# Designing a minibinder against a Sphingomonadaceae acyl-CoA thioesterase

The target is an acyl-CoA thioesterase from Sphingomonadaceae.

Target sequence: MPFTTHAQVRFAHVDPAGIVFYPRYFEMLNGAVEDWFADHLGTDFKTLHLDHHLGIPTVKLDVRFIAPSELGDRLTITIKPRAVGRSSCTLEIVFSGGERDRLRAIVVLVCMDLGSQRATAWPREIAERIRHELEAPDAGDDHDPGAAKPDSCGPGDGRRSTS

Starting binder: MSKKEKVELLREDTLEFPEYPGYIVTIRYYRITSPDGSEISYKISIVVEGKNPDSNDPFIKSKLLKMGLDVAAFKLEEILRELSQ

Co-folded model of the target and the binder:
Amino acid sequence: MPFTTHAQVRFAHVDPAGIVFYPRYFEMLNGAVEDWFADHLGTDFKTLHLDHHLGIPTVKLDVRFIAPSELGDRLTITIKPRAVGRSSCTLEIVFSGGERDRLRAIVVLVCMDLGSQRATAWPREIAERIRHELEAPDAGDDHDPGAAKPDSCGPGDGRRSTS
Amino acid sequence: MSKKEKVELLREDTLEFPEYPGYIVTIRYYRITSPDGSEISYKISIVVEGKNPDSNDPFIKSKLLKMGLDVAAFKLEEILRELSQ
Repeated sequence: MPFTTHAQVRFAHVDPAGIVFYPRYFEMLNGAVEDWFADHLGTDFKTLHLDHHLGIPTVKLDVRFIAPSELGDRLTITIKPRAVGRSSCTLEIVFSGGERDRLRAIVVLVCMDLGSQRATAWPREIAERIRHELEAPDAGDDHDPGAAKPDSCGPGDGRRSTS
Repeated sequence: MSKKEKVELLREDTLEFPEYPGYIVTIRYYRITSPDGSEISYKISIVVEGKNPDSNDPFIKSKLLKMGLDVAAFKLEEILRELSQ
């Protein structure tokens, strides 16, 4: 089952007309990704950063703006993995409110060693959990095939390629 | 009756930022029209690429992605204004 979380549209997110300013969605998106790691992947960003010395930067973004969001809206954010590489992960992230999609994003995350600032392989347990979600049956909506793709970078401690 | 959306490239920007001279930010803006023509949405795609193999720092790519998003937000508003005549 896809991960779902929520974000409240607040005054800091909107322009003077009360409409969400597009880059503020990216801030909400980042928070949702952190929640996904904690709730579905078994590790929060504090543990990744401070204990494992890993960062998870977003390196590609494809955003479709479907309908505006307004001050006071409660947005539902759904995250579905679409691909996983040795050091990368592609996510589809949908913001919805009521019965309508507001924004659909495809993002690529990279697992990065903080010390070297180079891409590094996902910890095995994390890669396995992402793969489990990737392989789970979807409810089945069509989406734009032109979305951002995973990017495997550099020499890391690769045990095997993911498919 | 397949559901085929029409995807039209409206603009492509290629940017470099002085803070990170080894990287190129490409921003593409699209208009997407539903198969029956009744619904229109817009898409922004941002890709950061290094000019050479050593320009592959994911942290720098992430910072540039955010900078590119700020540029794209302003430009999309401009595009939408022009389309509204």

All structures and outcomes here are computed rather than measured, with each edit's effect inferred from the predicted interface.

## E5->I/K43->E/S45->I

In the starting binder, E5 forms a salt bridge with target R64, while strand residue K43 rests against target V63 and R64. S45 grazes target L61 and D62. Put simply, these edits are predicted to leave the binder sticking about as tightly as before.

The salt bridge disappears, and E43 puts a negative charge beside target D62. I45 now contacts D62 and may offset those costs, or the charges may matter little. The starting design remains the current lead.

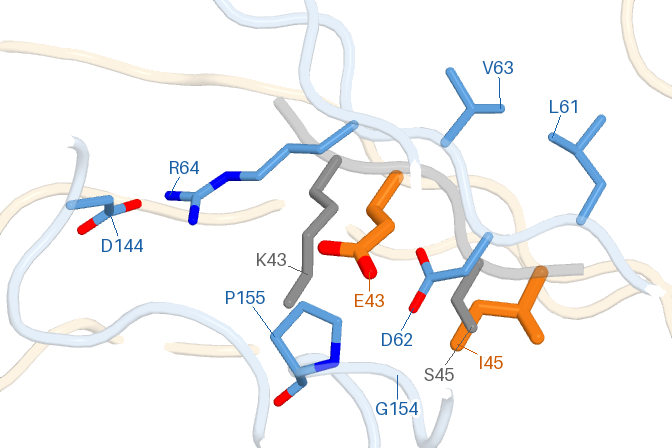
K43->E/S45->I near target L61, D62, V63 and R64, with old side chains gray, new ones orange and target residues blue. Here and below, any dashes link polar atoms that lie close in one sampled model; a bond that most other predictions lack is treated as absent in the text.

## S41->M/L69->P/D70->V

Binder S41 hydrogen-bonds to target R64. In the helix, L69 lies against target P23, F26 and L61, and D70 brushes P23. The short version: likely much worse binding.

M41 trades its hydrogen bond for contact with target I66, and V70 meets P23. P69 reaches Y22 but loses L61, and binder D57 loses its bond to target Q117. Proline disrupts helical hydrogen bonding, making it the main suspect, though it is not tested alone.

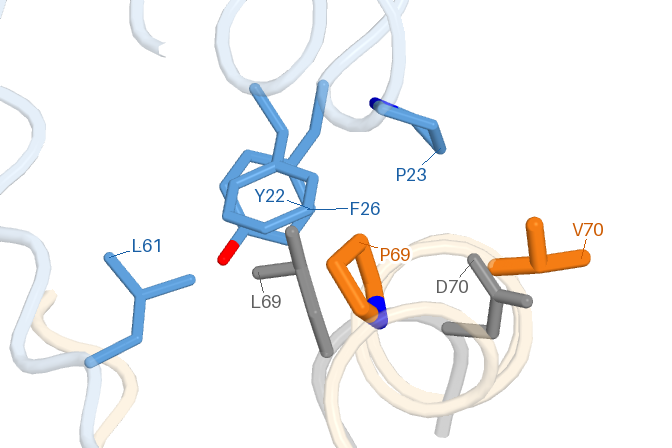
L69->P/D70->V beside target Y22, P23, F26 and L61.

## Y42->E/I46->V/S62->K

Binder Y42 and I46 pair through their backbones with target F65 and L61. Binder S62 touches target P57 and hydrogen-bonds to the T58 backbone. Against the target, this variant is predicted to perform worse than the current lead.

Both strand pairings survive, but K62 forms a salt bridge with target E34 and the binder repositions. Despite some new contacts, binder P58 leaves target V110 and M112, and the Q117 bond breaks. Dislodging this loop may explain the decline.

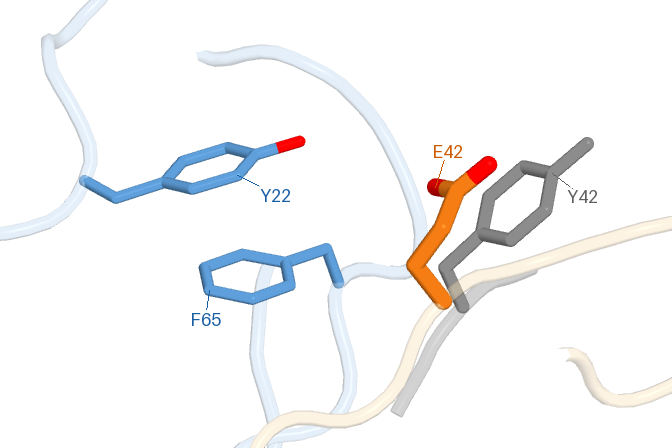
Y42->E near target Y22 and F65.

## K43->R/N56->K/D57->N

Binder K43 lies along target V63 and R64. In the loop before the helix, N56 has no lasting contact and D57 hydrogen-bonds to target Q117. Here is the call: predicted binding is up.

R43 adds contact and a salt bridge with target D62, plausibly through arginine's longer reach. K56 stays free, N57 keeps its bond, and binder F59 gains contact with Q117. The salt bridge is only a tentative explanation, since no edit is isolated and E43 was tolerated earlier. All three edits carry forward in the current lead.

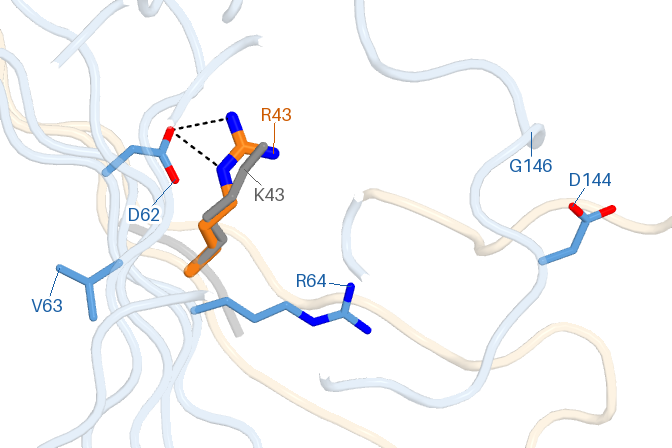
K43->R alongside target D62, V63 and R64.

## S45->T/E49->Q/K61->P

Binder S45 skims target L61 and D62, E49 has no regular partner, and helix residue K61 leans on target V59. Carrying these edits, the modelled complex appears far less stable than the current lead.

T45 meets D62 and Q49 stays free, while P61 loses V59. The binder moves, gaining contacts along the strand but losing loop contacts with target V110, M112 and Q117. Proline probably distorts the start of the helix and the adjoining loop.

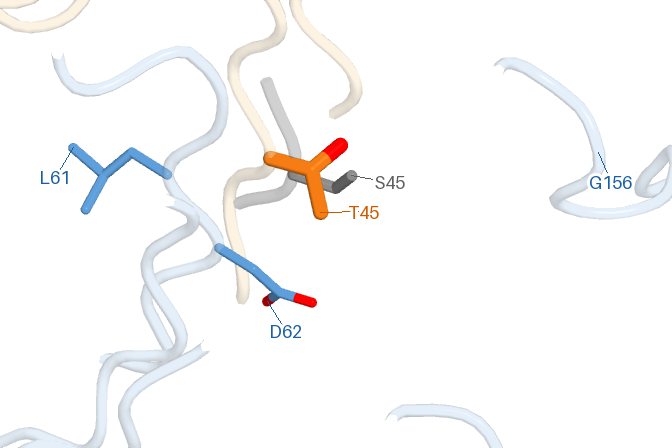
S45->T near target L61 and D62.

## E49->P

Binder E49, in the pairing strand, does not consistently touch the target. Grafting proline here leaves the current lead's predicted grip essentially unchanged.

P49 is also unengaged. It lies beyond the paired stretch, which may be why proline is tolerated.

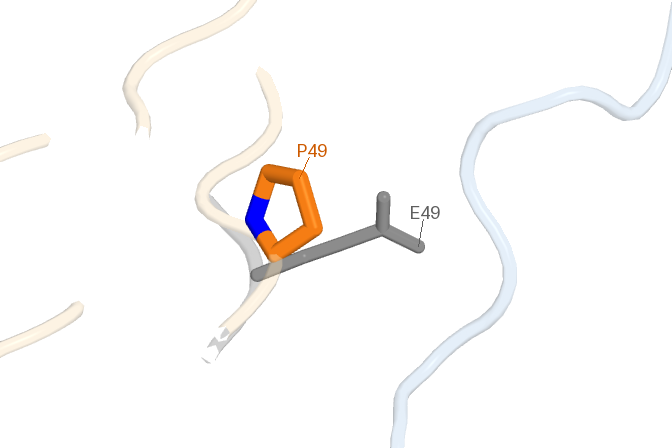
E49->P, with the old binder overlaid on the new pose and no target residue near enough to draw.

## E5->R/S62->E/L65->F

Binder E5 pairs with target R64, and S62 engages target P57 and T58. Helix residue L65 spans target T58, V59, K60 and L61. Put simply, the edited binder is expected to stick less tightly.

R5 places a positive charge near R64, while E62 preserves serine's contacts. F65 retains only T58 and L61, and binder K66 loses target F26. Repulsion and a poorly fitting ring are both plausible causes.

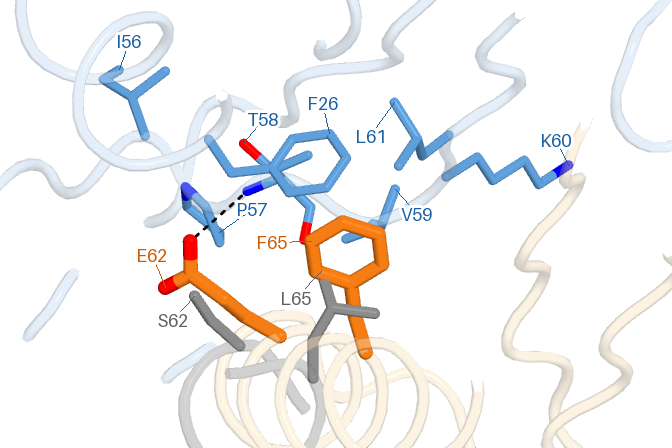
L65->F/S62->E near target F26 and P57 through L61.

## K3->N

Binder K3 sits in the N-terminal loop without a persistent target contact. The short version: likely no change in binding.

N3 is equally detached. A salt bridge appears between binder E39 and target R100 without evident benefit.

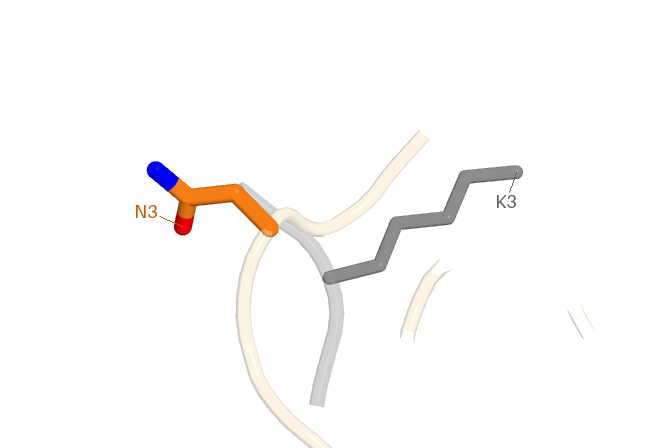
K3->N, with no target residue close enough to show.

## E12->K/R28->W/K61->R

Binder E12 and R28 occupy the first two strands and do not engage the target, while K61 touches target V59. This variant is predicted to perform on par with the current lead.

K12 and W28 stay uninvolved. R61 keeps the V59 contact, presumably because arginine, like lysine, offers an aliphatic stem.

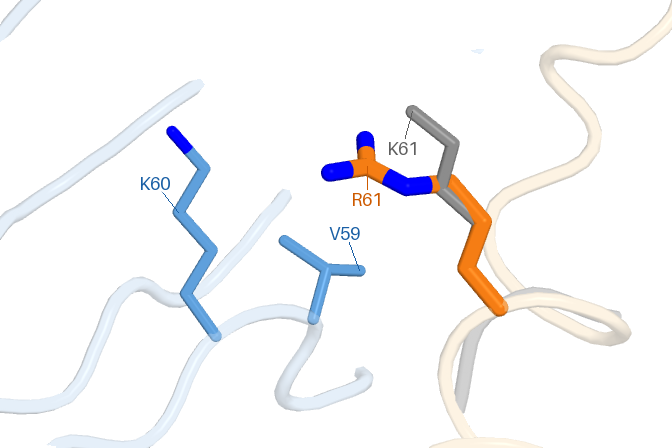
K61->R beside target V59 and K60.

## N57->S

Binder N57 hydrogen-bonds to target Q117. The call for serine: predicted binding is flat.

The shorter S57 only grazes Q117. This bond seems dispensable, so its loss alone probably does not explain the earlier declines.

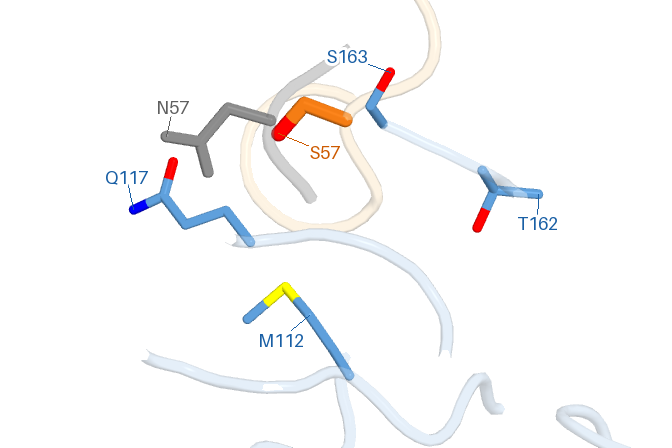
N57->S near target M112 and Q117.

## S45->K/F59->E/L69->M

Binder S45 lightly meets the target strand, F59 covers target M112 and Q117, and L69 contacts target Y22 and F26 in the current lead. With these edits, the modelled complex appears about as stable.

K45 reaches target D62, E59 keeps both partners, and M69 contacts target L61 instead of the aromatics. Binder R43 loses target R64. Position 59 apparently needs no ring, and methionine may be an adequate hydrophobic, helix-friendly substitute at 69.

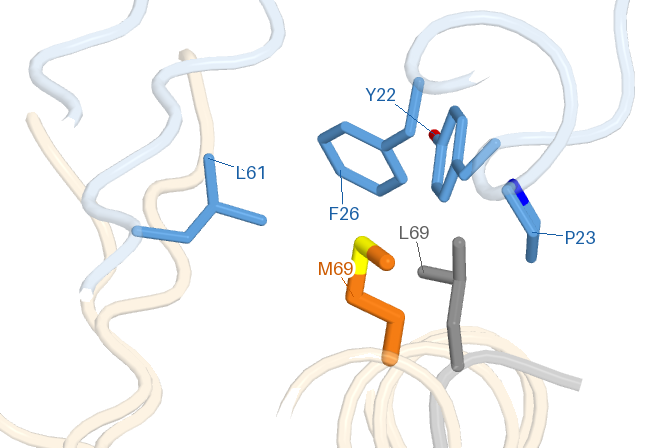
L69->M among target Y22, P23, F26 and L61.

## E49->N

Binder E49 has no stable partner on the target. Grafting asparagine onto the current lead leaves its computed grip about the same.

N49 finds no partner either, consistent with a position that contributes little.

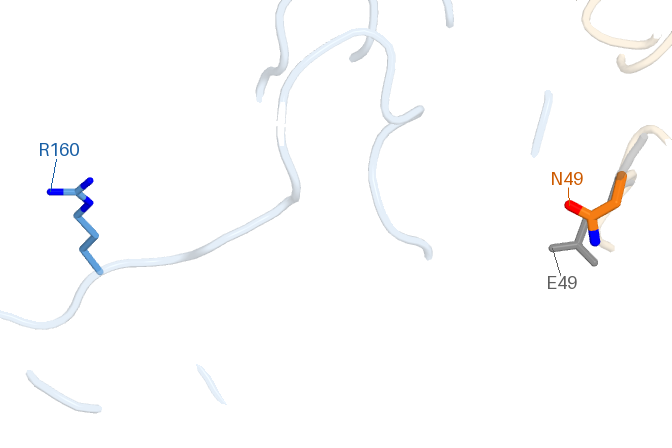
E49->N with target R160 nearby.

## S62->Y

Binder S62 touches target P57 and bonds to the T58 backbone. Put simply, tyrosine is predicted to make the binder stick much as before.

Y62 gives up the hydrogen bond but lies against target F26, P57 and T58. Added packing may balance the lost bond.

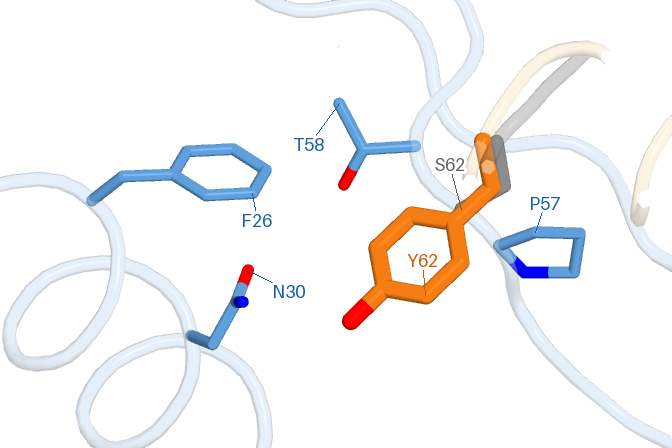
S62->Y near target F26, N30, P57 and T58.

## E16->D

Binder E16 is a loop residue with no sustained target contact. The short version: binding likely stays level.

D16 retains the charge and remains unengaged, so the shorter side chain has little to disturb.

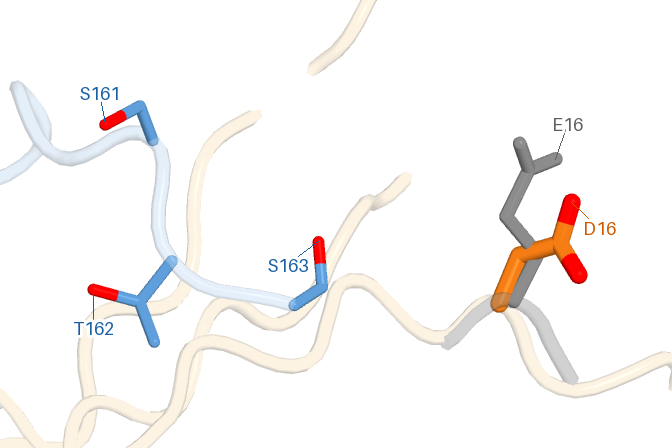
E16->D near target S161, T162 and S163.

## I44->L/F59->Q/A73->Q

Binder I44 pairs with the target V63 backbone and touches target F65. F59 meets target M112 and Q117, and helix residue A73 faces target F21, Y22 and P23. This variant is expected to match the current lead.

L44 keeps the pairing but loses F65, which binder L80 picks up. Q59 retains M112 and hydrogen-bonds to Q117, Q73 touches only Y22, and binder R43 loses target R64. Gains and losses may cancel.

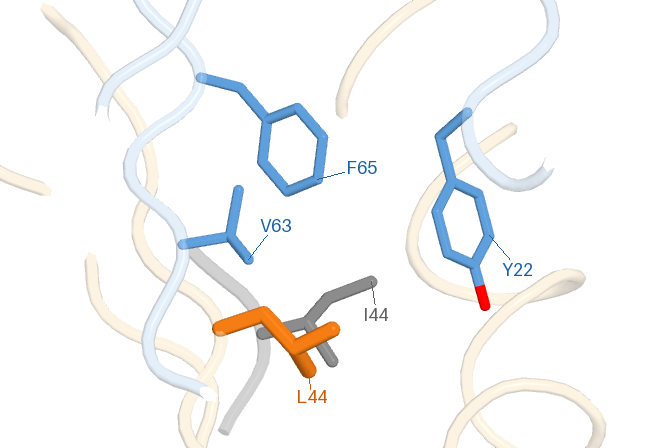
I44->L beside target Y22, V63 and F65.

## E5->V/I32->T/I44->Y

Binder E5 and I32 both engage target R64, by salt bridge and packing respectively. I44 contacts target V63 and F65. Here is the call: computed binding is down.

V5 and T32 both release R64. Y44 keeps its contacts and adds target Y22, while binder K66 loses target F26. The first variant tolerated losing the salt bridge, so further exposing R64 or crowding by tyrosine seems the likelier cause.

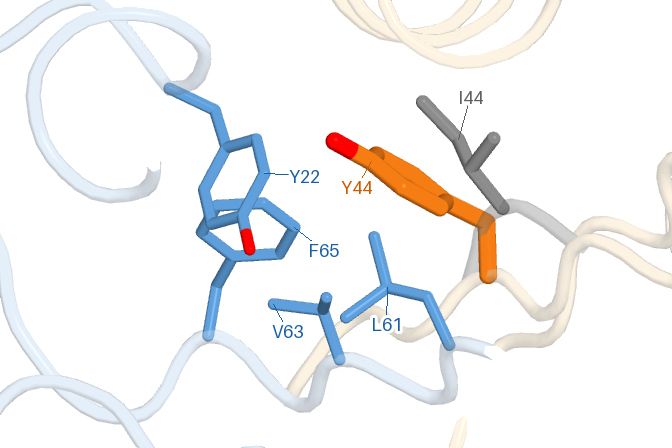
I44->Y among target Y22, L61, V63 and F65.

## A73->L

Binder A73 presents only a methyl group to target F21, Y22 and P23. With leucine here, the predicted complex appears more stable than the current lead.

L73 gives up F21 but contacts Y22, P23, F26 and F65. Binder L80 gains target Y22, while K66 loses F26. Leucine probably fills this largely aromatic patch better than alanine or the polar glutamine tried earlier. This single edit carries forward.

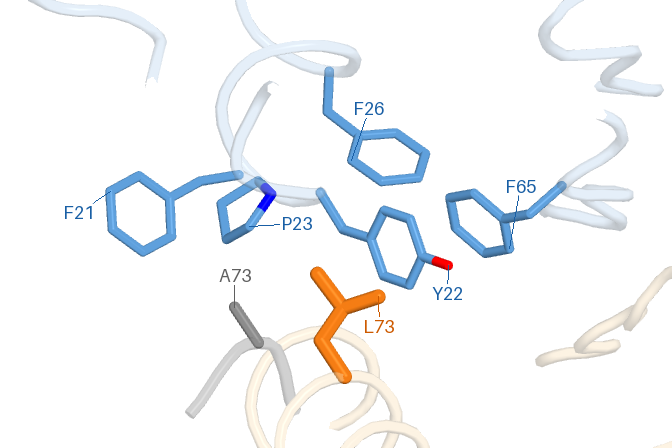
A73->L among target F21, Y22, P23, F26 and F65.

## What the predictions favor

The best design overall carries K43->R/N56->K/D57->N/A73->L. It is predicted to bind better than the start, with a confidently modelled interface.

Final binder: MSKKEKVELLREDTLEFPEYPGYIVTIRYYRITSPDGSEISYRISIVVEGKNPDSKNPFIKSKLLKMGLDVALFKLEEILRELSQ

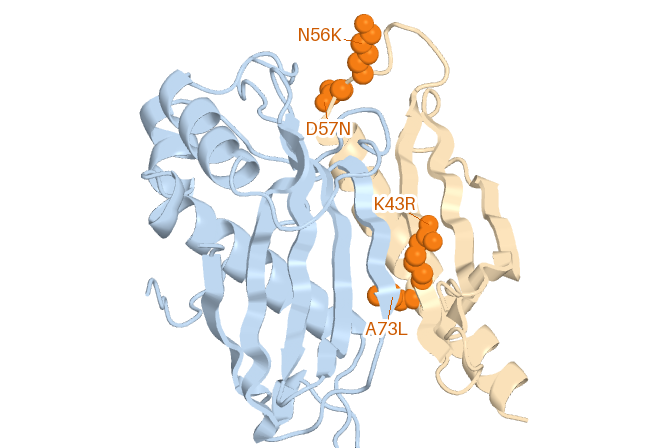
The final complex, with the target pale blue, the binder pale orange and side chains that differ from the start as orange spheres.

The predictions favor a strand that pairs binder positions 42, 44 and 46 with the backbones of target F65, V63 and L61, preferably with an aliphatic side chain at 44. Beside it, arginine at binder 43 suits target D62, while binder E5, I32 and S41 surround target R64 with acidic, nonpolar and hydrogen-bonding partners.

On the binder helix, they favor leucines at 65, 69, 73 and 76, covering target T58 through L61 and the patch of Y22, P23, F26 and F65. Leucine at 73 is the only gain traced to one edit. Binder P58 should stay seated against target V110, M112, R118 and A119, whereas binder positions 3, 16, 49, 57 and 59 tolerate the substitutions tried.

Above all, avoid proline at binder helix positions 61 and 69. Be wary also of aromatics at binder 44 or 65, lysine at 62, arginine at 5, and removing the E5 and I32 contacts together, though each of these warnings rests on variants with several edits.